An antibody Fv against a DUF3037 protein from Halomonas

The target was a DUF3037 domain-containing protein from Halomonas, possibly a single domain of the full protein.

Target sequence: MTNHYYNYAIIRFLPYRDRGEFINIGIVIHGNDGSFSTRVVDAGYSRVDDVFPALPESLFAQHLKPLKRELSRIEALASNCNIDAQQQLFKNLAEPSEGVFTYSQSGTLAAKDSKAALNELFCRYVQHA

Starting Fv, heavy and light variable domains: VH: QVQLVQSGAEVKKPGASVKVSCKASGYTFTKYFLHWVRQAPGQGLEWMGETDFPDGETTYNEKFKGKATMTRDTSTSTAYMELSSLRSEDTAVYYCTIEDPDGGYLQYWGQGTLVTVSS VL: DIVMTQTPLSLSVTPGQPASISCRSSQSTDNENVYSELEWYLQKPGQSPKLLIYKISDRASGVPDRFSGSGSGTDFTLKISRVEAEDVGVYYCFQIYGTLYTFGQGTKLEIK

Computed backbone of the complex, before any changes:
């Protein structure tokens, strides 16, 4: 049985930067198996309204869309790169263009494969299991 | 090399429904939105809504809520739009279109599907 | 509700002369709390629409450099420095504003 090691970052929604309040909404991973994968909540994620009830109704949805587009672009770039270039992409993660998302400091996880790693991290940090 | 192939033209009577399909090929992005756009005869383009293809969530133009139902089948890379309770003003060409994350939001277009509603 | 107003709605141009199409949005892109983008599309007779310009001023692949886009706020312009016969068709501006996507009414370009 072979474990792989994954670097990960948590994607955070931070609509009021001056307040320091955020919620976790997604995960990015990069593994020593050459994987580069992301997962985010859907636009109807209930914690957005629970934590930020004063937000305009569609604000999260409208910013989530370009984030998903950017994550798709990054995954496609990574699939055409060697592991060293994938590591560089992971390190160079930048805030999405709309500025309401940020990334956590990186952590590491051992798991049997990237699907298991992504599911465990999403359950732990986003779904609060 | 990205191709969107839509189902063929349809002739329907008022009150019927129609389901238009759009099959994507040569598209390699894991996350994307697929849009539907209509064009009535002699008229301009009108955005109808979008489907987040991987998860199936849909955002509709308010004008088409209740009229259009957008779905997809990820195993066949095919999107569907069903129009219900057809009226003569629903006669139009219906396009599907997909974004390019490095380009436009409506980068790749199907050939269009003419739906004609007449008694 | 977002309204995109194009002017003129019809344009007749002598080959080799410049053309300019304006698009005005009822919603300003200066609202920092709302995501927005602006694009231009051309529909040639009998064809599906094709992307010309995205991100206000970036030309799509294969689009000649005689096409340029500019603007900010509520006012955007597509310019063709020298119109050619192949440029005939209907031009649409297209705005992403929040969760809404809206086309202008279209500008028909014809050769004089």
């Amino acid at each position: 049985m072979t474990n792989h090691y994954y670097n990960y970052a948590i994607i955070r929604f931070l609509p009021y930067r001056d307040r320091g309040e955020f919620i976790n909404i997604g995960i990015v991973i990069h593994g020593n198996d050459g994987s580069f994968s992301t997962r985010v909540v859907d636009a109807g994620y209930s914690r957005v309204d629970d934590v930020f009830p004063a937000l305009p109704e569609s604000l999260f949805a409208q910013h989530l869309k370009p984030l998903k587009r950017e994550l798709s672009r990054i995954e496609a770039l990574a699939s055409n790169c060697n592991i060293d270039a994938q590591q560089q992409l992971f390190k160079n993660l930048a805030e999405p263009s709309e500025g309401v998302f940020t990334y956590s400091q990186s952590g590491t996880l051992a798991a049997k494969d990237s699907k298991a790693a992504l599911n465990e991290l999403f359950c732990r940090y986003v779904q609060h299991a | 090399q990205v191709q969107l192939v839509q189902s063929g033209a349809e002739v329907k009577k008022p009150g019927a429904s129609v389901k238009v399909s759009c099959k994507a090929s040569g598209y390699t992005f894991t996350k994307y939105f697929l849009h539907w756009v209509r064009q009535a005869p002699g008229q301009g383009l009108e955005w109808m809504g979008e489907t987040d293809f991987p998860d199936g969530e849909t955002t509709y133009n308010e004008k088409f809520k209740g009229k259009a139902t957008m779905t997809r089948d990820t195993s066949t890379s095919t999107a569907y739009m069903e129009l219900s309770s057809l009226r003569s003003e629903d006669t139009a060409v219906y396009y599907c279109t997909i974004e390019d994350p490095d380009g436009g939001y409506l980068q790749y277009w199907g050939q269009g599907t003419l739906v004609t509603v007449s008694s | 509700d977002i309204v995109m107003t194009q002017t003129p709605l019809s344009l007749s141009v002598t080959p080799g002369q410049p053309a300019s199409i304006s698009c005005r949005s009822s919603q300003s892109t200066d609202n920092e709390n709302v995501y927005s983008e602006l694009e231009w599309y051309l529909q040639k007779p009998g064809q599906s629409p094709k992307l010309l310009i995205y991100k206000i001023s970036d030309r799509a692949s294969g689009v000649p450099d005689r096409f340029s886009g500019s603007g900010s706020g509520t006012d955007f312009t597509l310019k063709i420095s020298r119109v050619e016969a192949e440029d005939v068709g209907v031009y649409y501006c297209f705005q992403i504003y929040g969760t809404l996507y809206t086309f202008g009414q279209g500008t028909k370009l014809e050769i004089k």

The site was largely helical, running from Ala61 to Ala76 and displaying the basic residues Lys65, Lys68, Arg69 and Arg73 along with the acidic Glu75. It also took in Thr38 on a strand and a loop from Val41 to Gly44 that carried Asp42.

All structures and binding effects described here were computed, and none was measured. Binder residues carry H: for the heavy chain or L: for the light chain, while target residues have no prefix. Numbering is sequential along each chain and follows no antibody scheme. Each variant was built on, and compared with, the best design so far, called the incumbent.

1. As a result of placing tryptophan at H:Phe33 and glutamate at H:Gly104, predicted affinity fell sharply. H:Phe33, in CDR-H1, had rested against Lys65 and Lys68, while H:Gly104, in CDR-H3, only grazed Arg69. The variant could not be positioned reliably on the target, so its contacts were unknown. Both swaps added bulk, and either may have crowded the helix. The starting design remained the incumbent.

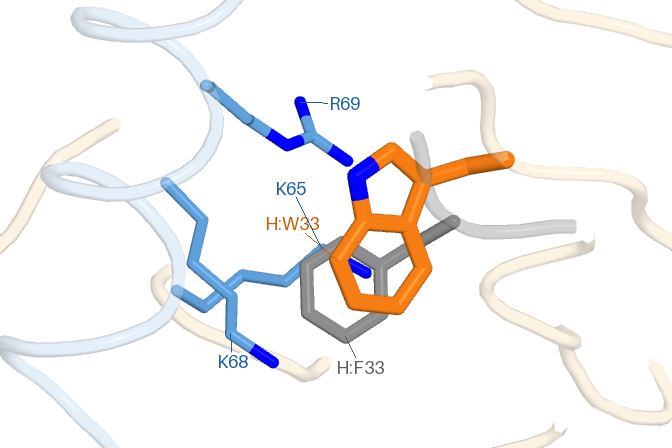
Tryptophan in place of H:Phe33 near Lys65, Lys68 and Arg69, with the old side chain gray, the new one orange and target residues blue. In every panel, a dashed line is a polar contact in that particular model; a bond that most other predictions lack is treated as absent in the text.

2. Following swaps to isoleucine in place of H:Phe33, glutamate in place of H:Asp102 and alanine in place of H:Gly103, the binder was expected to bind much less tightly. In the incumbent, H:Asp102 formed a salt bridge with Arg73, and the backbone of H:Gly103 hydrogen-bonded to Arg69. No dependable complex emerged for the variant. Glutamate kept the charge but lengthened its reach, and isoleucine removed a flat ring from beside the lysines. The blame could not be divided, and all three swaps were dropped.

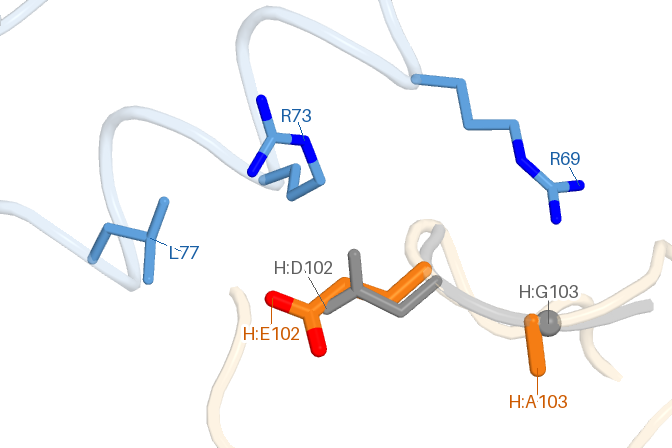
Glutamate in place of H:Asp102 and alanine in place of H:Gly103, laid onto the earlier pose near Arg69, Arg73 and Leu77.

3. After phenylalanine replaced H:Glu57, leucine replaced H:Gly103 and aspartate replaced L:Asn33, the binder was predicted to hold the target more tightly than the incumbent did. H:Glu57, in CDR-H2, had pressed one negative charge against another at Asp42. Phenylalanine removed that pairing and lay across Asp42, Ala43 and Gly44, whose small residues offered a plausible bed for a ring. H:Leu103 kept the backbone hydrogen bond to Arg69, and L:Asp33 stayed at the fringe, near Gln62 and His63. Elsewhere, H:Glu99 gained a salt bridge with Lys65 and H:Thr30 lost its hydrogen bond to Glu75. Relief of repulsion was an attractive explanation, but no swap was tested alone. All three passed into the new incumbent.

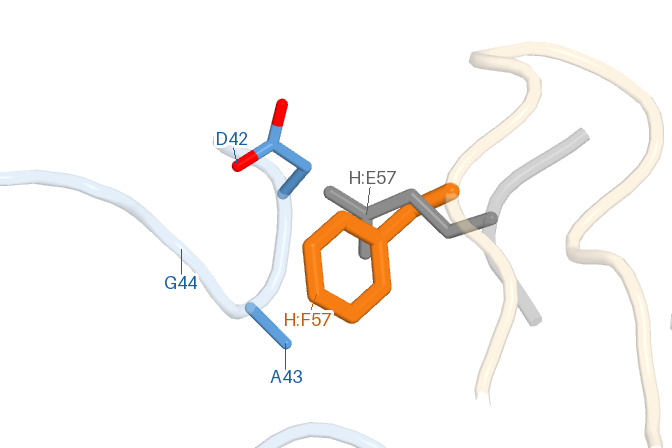
Phenylalanine in place of H:Glu57 beside Asp42, Ala43 and Gly44.

4. Arginine in place of H:Phe33, glycine in place of L:Asp33 and phenylalanine in place of L:Tyr35 gave what was probably a far worse binder, according to the prediction. The model found no trustworthy arrangement for it. Arginine would have brought a positive charge to a position facing Lys65 and Lys68, a likely source of repulsion. The CDR-L1 swaps removed a peripheral side chain and the hydroxyl of a ring that packed against Pro66, and these could also have contributed. The incumbent stood.

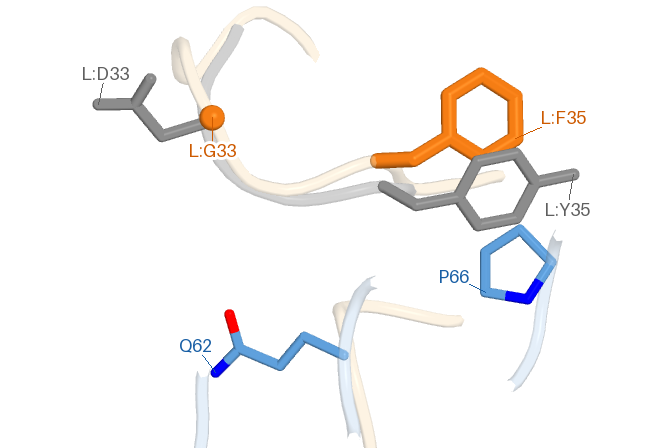
Phenylalanine in place of L:Tyr35 and glycine in place of L:Asp33, laid onto the earlier pose near Gln62 and Pro66.

5. It appeared that leucine in place of H:Asp55 left predicted affinity much lower. This CDR-H2 aspartate had formed a salt bridge with Lys68, although it also sat close to the like charge of Asp42. Leucine could take part in neither interaction, and the variant had no credible docked position. Since this was the only swap, the likely lesson was that pairing with Lys68 was worth more than escaping Asp42. The aspartate was retained.

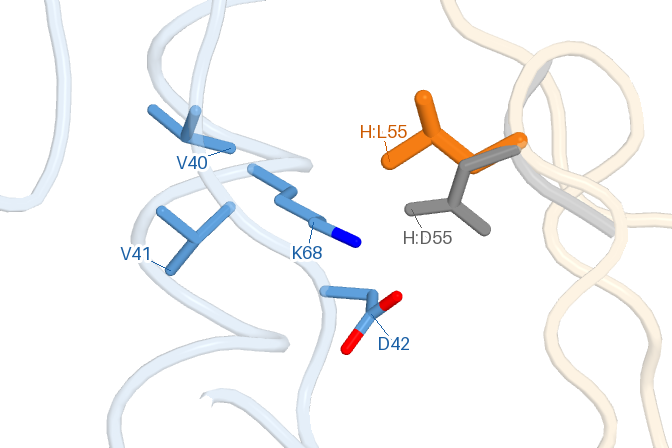
Leucine in place of H:Asp55, laid onto the earlier pose near Val40, Val41, Asp42 and Lys68.

6. With phenylalanine in place of H:Gly104, asparagine in place of H:Tyr105 and arginine in place of L:Tyr101, computed binding went down steeply. H:Tyr105 had packed against Arg69, and L:Tyr101, in CDR-L3, had hydrogen-bonded to Lys65. The variant's placement was too uncertain to interpret. A large ring at a glycine position, the loss of a ring beside Arg69 and a new positive charge near Lys65 were all possible causes. None of the swaps was kept.

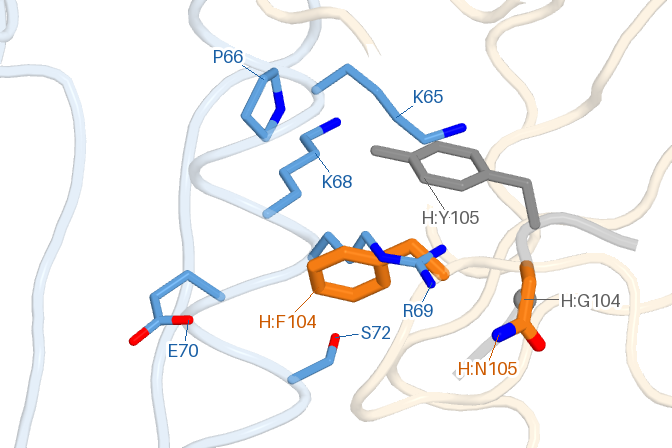
Phenylalanine in place of H:Gly104 and asparagine in place of H:Tyr105, laid onto the earlier pose near Lys65, Lys68, Arg69 and Ser72.

7. As a result of restoring glycine in place of H:Leu103 and asparagine in place of L:Asp33, together with aspartate in place of L:Asn31, modelled affinity decreased. The backbone hydrogen bond from H:Gly103 to Arg69 survived. Neither swapped light-chain residue touched the target steadily, and their neighbor L:Val34 lost its packing against Gln62. These modest changes explained little. Because H:Phe57 was still present, the result cautioned against giving it sole credit for variant 3. The incumbent was unchanged.

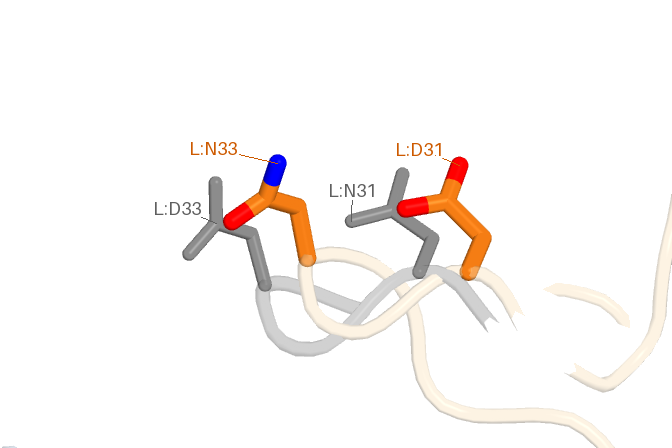
Asparagine in place of L:Asp33 and aspartate in place of L:Asn31, with no target residue close enough to be drawn.

8. Following the introduction of tyrosine in place of H:Pro101, the binder was expected to bind far more tightly. The CDR-H3 proline had lain against Ser72 and Arg73. Tyrosine instead packed against Lys68 and Ser72, and its backbone hydrogen-bonded to Arg69. L:Tyr35 also came to rest on Arg69, while H:Phe33 and H:Asp52 gave up packing on Lys68 and H:Glu99 lost its bridge to Lys65. An aromatic ring suits the long hydrocarbon stem of lysine, and removing proline may have let the backbone settle into its hydrogen bond. This single swap produced the new incumbent.

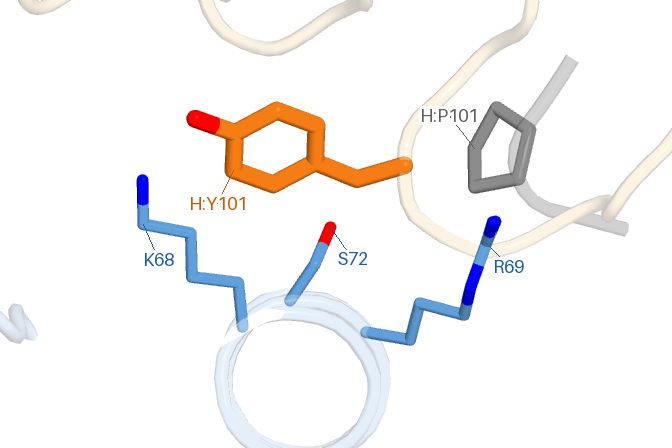
Tyrosine in place of H:Pro101 near Lys68, Arg69 and Ser72, with the old binder laid onto the new pose.

9. After alanine replaced H:Leu103 and tryptophan replaced L:Tyr35, the binder held the target more tightly than the incumbent in the prediction. H:Leu103 had by then ceased to make steady contact, and alanine made none either. Tryptophan packed against Pro66 and Arg69, as tyrosine had. Its broader ring may have covered them better, although the partners were unchanged and an indirect effect of alanine could not be excluded. The variant became the incumbent with both swaps.

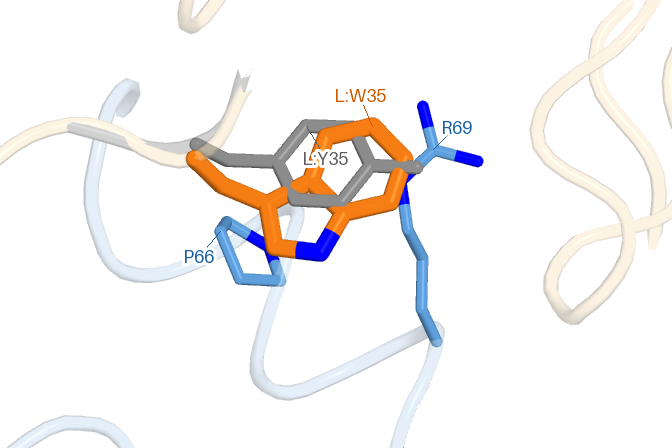
Tryptophan in place of L:Tyr35 beside Pro66 and Arg69.

10. Valine in place of H:Phe33 and tyrosine in place of H:Phe57 made for a probably much poorer binder, by the computed result. Tyrosine still covered Asp42, Ala43 and Gly44, but valine lost the contact that phenylalanine had made with Lys65. H:Lys31 also lost its hydrogen bonding to Thr38, and H:Asp102 its packing on Arg73. Every replacement of H:Phe33, whether larger, smaller or charged, had accompanied a large predicted loss. That suggested a close fit for phenylalanine, though other swaps were always present. Both phenylalanines stayed.

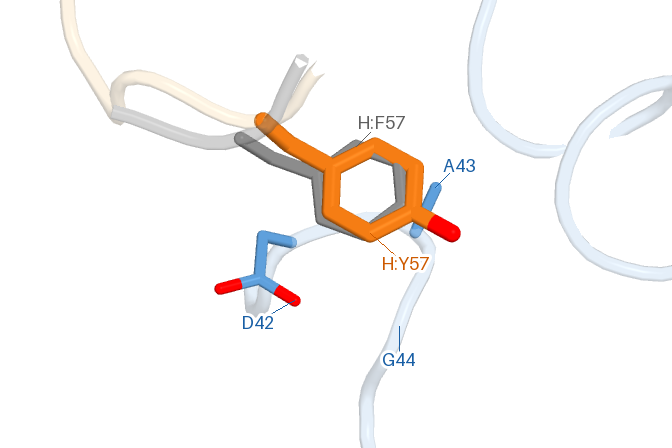
Tyrosine in place of H:Phe57 beside Asp42, Ala43 and Gly44.

11. It seemed that tryptophan in place of H:Tyr101 left modelled affinity far lower. The larger ring still packed against Lys68 and Ser72, but the backbone hydrogen bond to Arg69 disappeared. H:Phe57 also lost contact with Asp42, and L:Thr99 with Ala61. The extra bulk probably shifted the binder on the helix. Proline and tryptophan both lacked that hydrogen bond and both fared much worse than tyrosine, which was kept.

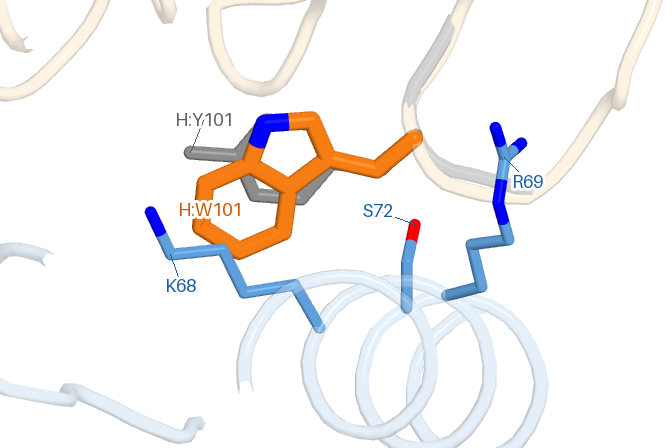
Tryptophan in place of H:Tyr101 near Lys68, Arg69 and Ser72.

12. With aspartate in place of H:Glu99, serine in place of H:Gly104 and valine in place of L:Tyr101, predicted binding went down. Aspartate preserved the salt bridge with Arg69, and serine both packed against that arginine and hydrogen-bonded to it. H:Phe33 and the backbone of H:Asp100 also engaged Arg69, and H:Asp102 gained a hydrogen bond to Ser72. Valine, however, lost the tyrosine's hydrogen bonds to Lys65 and Arg69 and its packing on Lys65, while H:Lys31 let go of Thr38. The new contacts apparently did not repay these losses, and the incumbent remained.

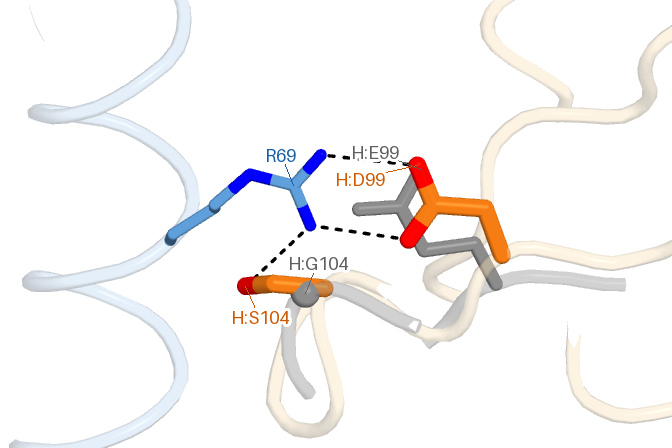
Aspartate in place of H:Glu99 and serine in place of H:Gly104 beside Arg69.

13. As a result of glycine in place of H:Glu99, leucine in place of H:Asp102 and methionine in place of L:Ile96, expected affinity dropped heavily. Glycine abolished the salt bridge with Arg69. Leucine packed against Ser72 and Arg73 as aspartate had, but without a complementary charge. Methionine lost a glancing contact with Arg69, and H:Lys31 again parted from Thr38. Removing two acids from opposite a basic helix was the likeliest cause, though their separate effects were unknown. The variant was set aside.

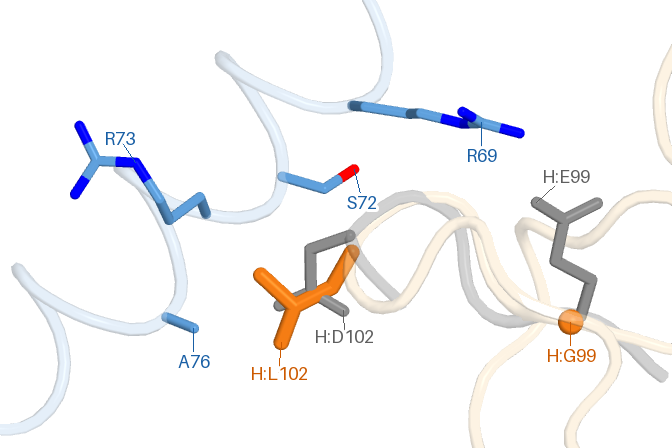
Leucine in place of H:Asp102 and glycine in place of H:Glu99 near Arg69, Ser72, Arg73 and Ala76.

14. Following swaps to lysine in place of H:Phe57, threonine in place of H:Asp102 and tryptophan in place of L:Tyr101, the binder was predicted to bind much more weakly. No reliable model of the complex was obtained. Lysine might in principle have paired with Asp42, but it took the ring off that loop. Threonine removed an acid near Arg73, and tryptophan lacked the hydroxyl with which tyrosine could hydrogen-bond to Lys65 and Arg69. No single cause could be assigned, and the incumbent stood.

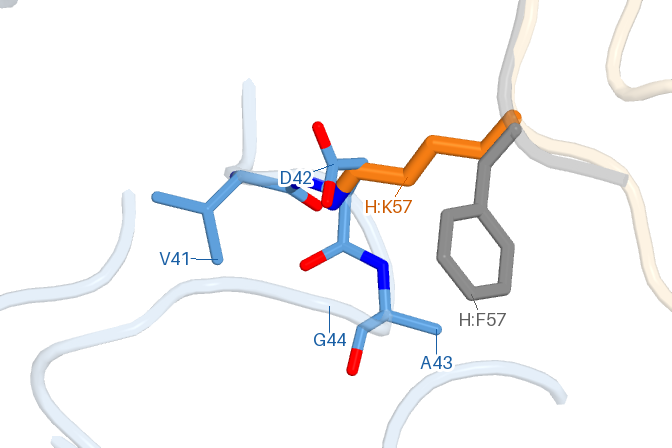
Lysine in place of H:Phe57, laid onto the earlier pose near Val41, Asp42, Ala43 and Gly44.

The best design overall was variant 9, which had a confidently modelled interface and was predicted to bind far better than the start. Its changes were H:Phe57, H:Tyr101, H:Ala103, L:Asp33 and L:Trp35.

Final sequence: VH: QVQLVQSGAEVKKPGASVKVSCKASGYTFTKYFLHWVRQAPGQGLEWMGETDFPDGFTTYNEKFKGKATMTRDTSTSTAYMELSSLRSEDTAVYYCTIEDYDAGYLQYWGQGTLVTVSS VL: DIVMTQTPLSLSVTPGQPASISCRSSQSTDNEDVWSELEWYLQKPGQSPKLLIYKISDRASGVPDRFSGSGSGTDFTLKISRVEAEDVGVYYCFQIYGTLYTFGQGTKLEIK

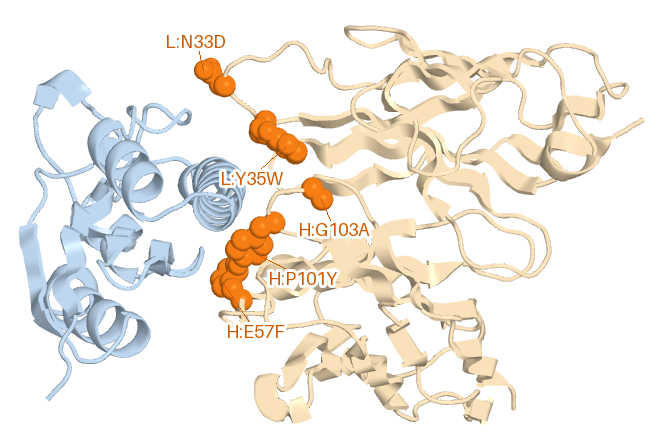
The whole final complex, with the target pale blue, the binder pale orange and the side chains that differ from the start as orange spheres.

The predictions favored a binder that met the basic helix with acids and well-fitted aromatic rings. H:Glu50 paired with Lys65, H:Asp52 and H:Asp55 with Lys68, and H:Glu99 with Arg69, while H:Asp102 lay against Ser72 and Arg73. The rings were H:Tyr101 on Lys68 and Ser72, H:Phe33 on Lys65, L:Trp35 on Pro66 and Arg69, and L:Tyr101, which hydrogen-bonded to Lys65 and Arg69. At the edges, H:Phe57 covered the Asp42 loop, H:Lys31 bridged Thr38 and Glu75, and L:Thr99 rested on Ala61 and Gln62.

Single swaps gave the firmest support to aspartate at H:55 and to tyrosine, over proline or tryptophan, at H:101. With less certainty, the predictions favored an uncharged ring at H:57 and keeping H:Phe33, H:Gly104 and L:Tyr101. They argued against stripping away the acids that faced the helix, pointing new positive charges at its lysines, or assuming that a larger ring would fit wherever a smaller one did.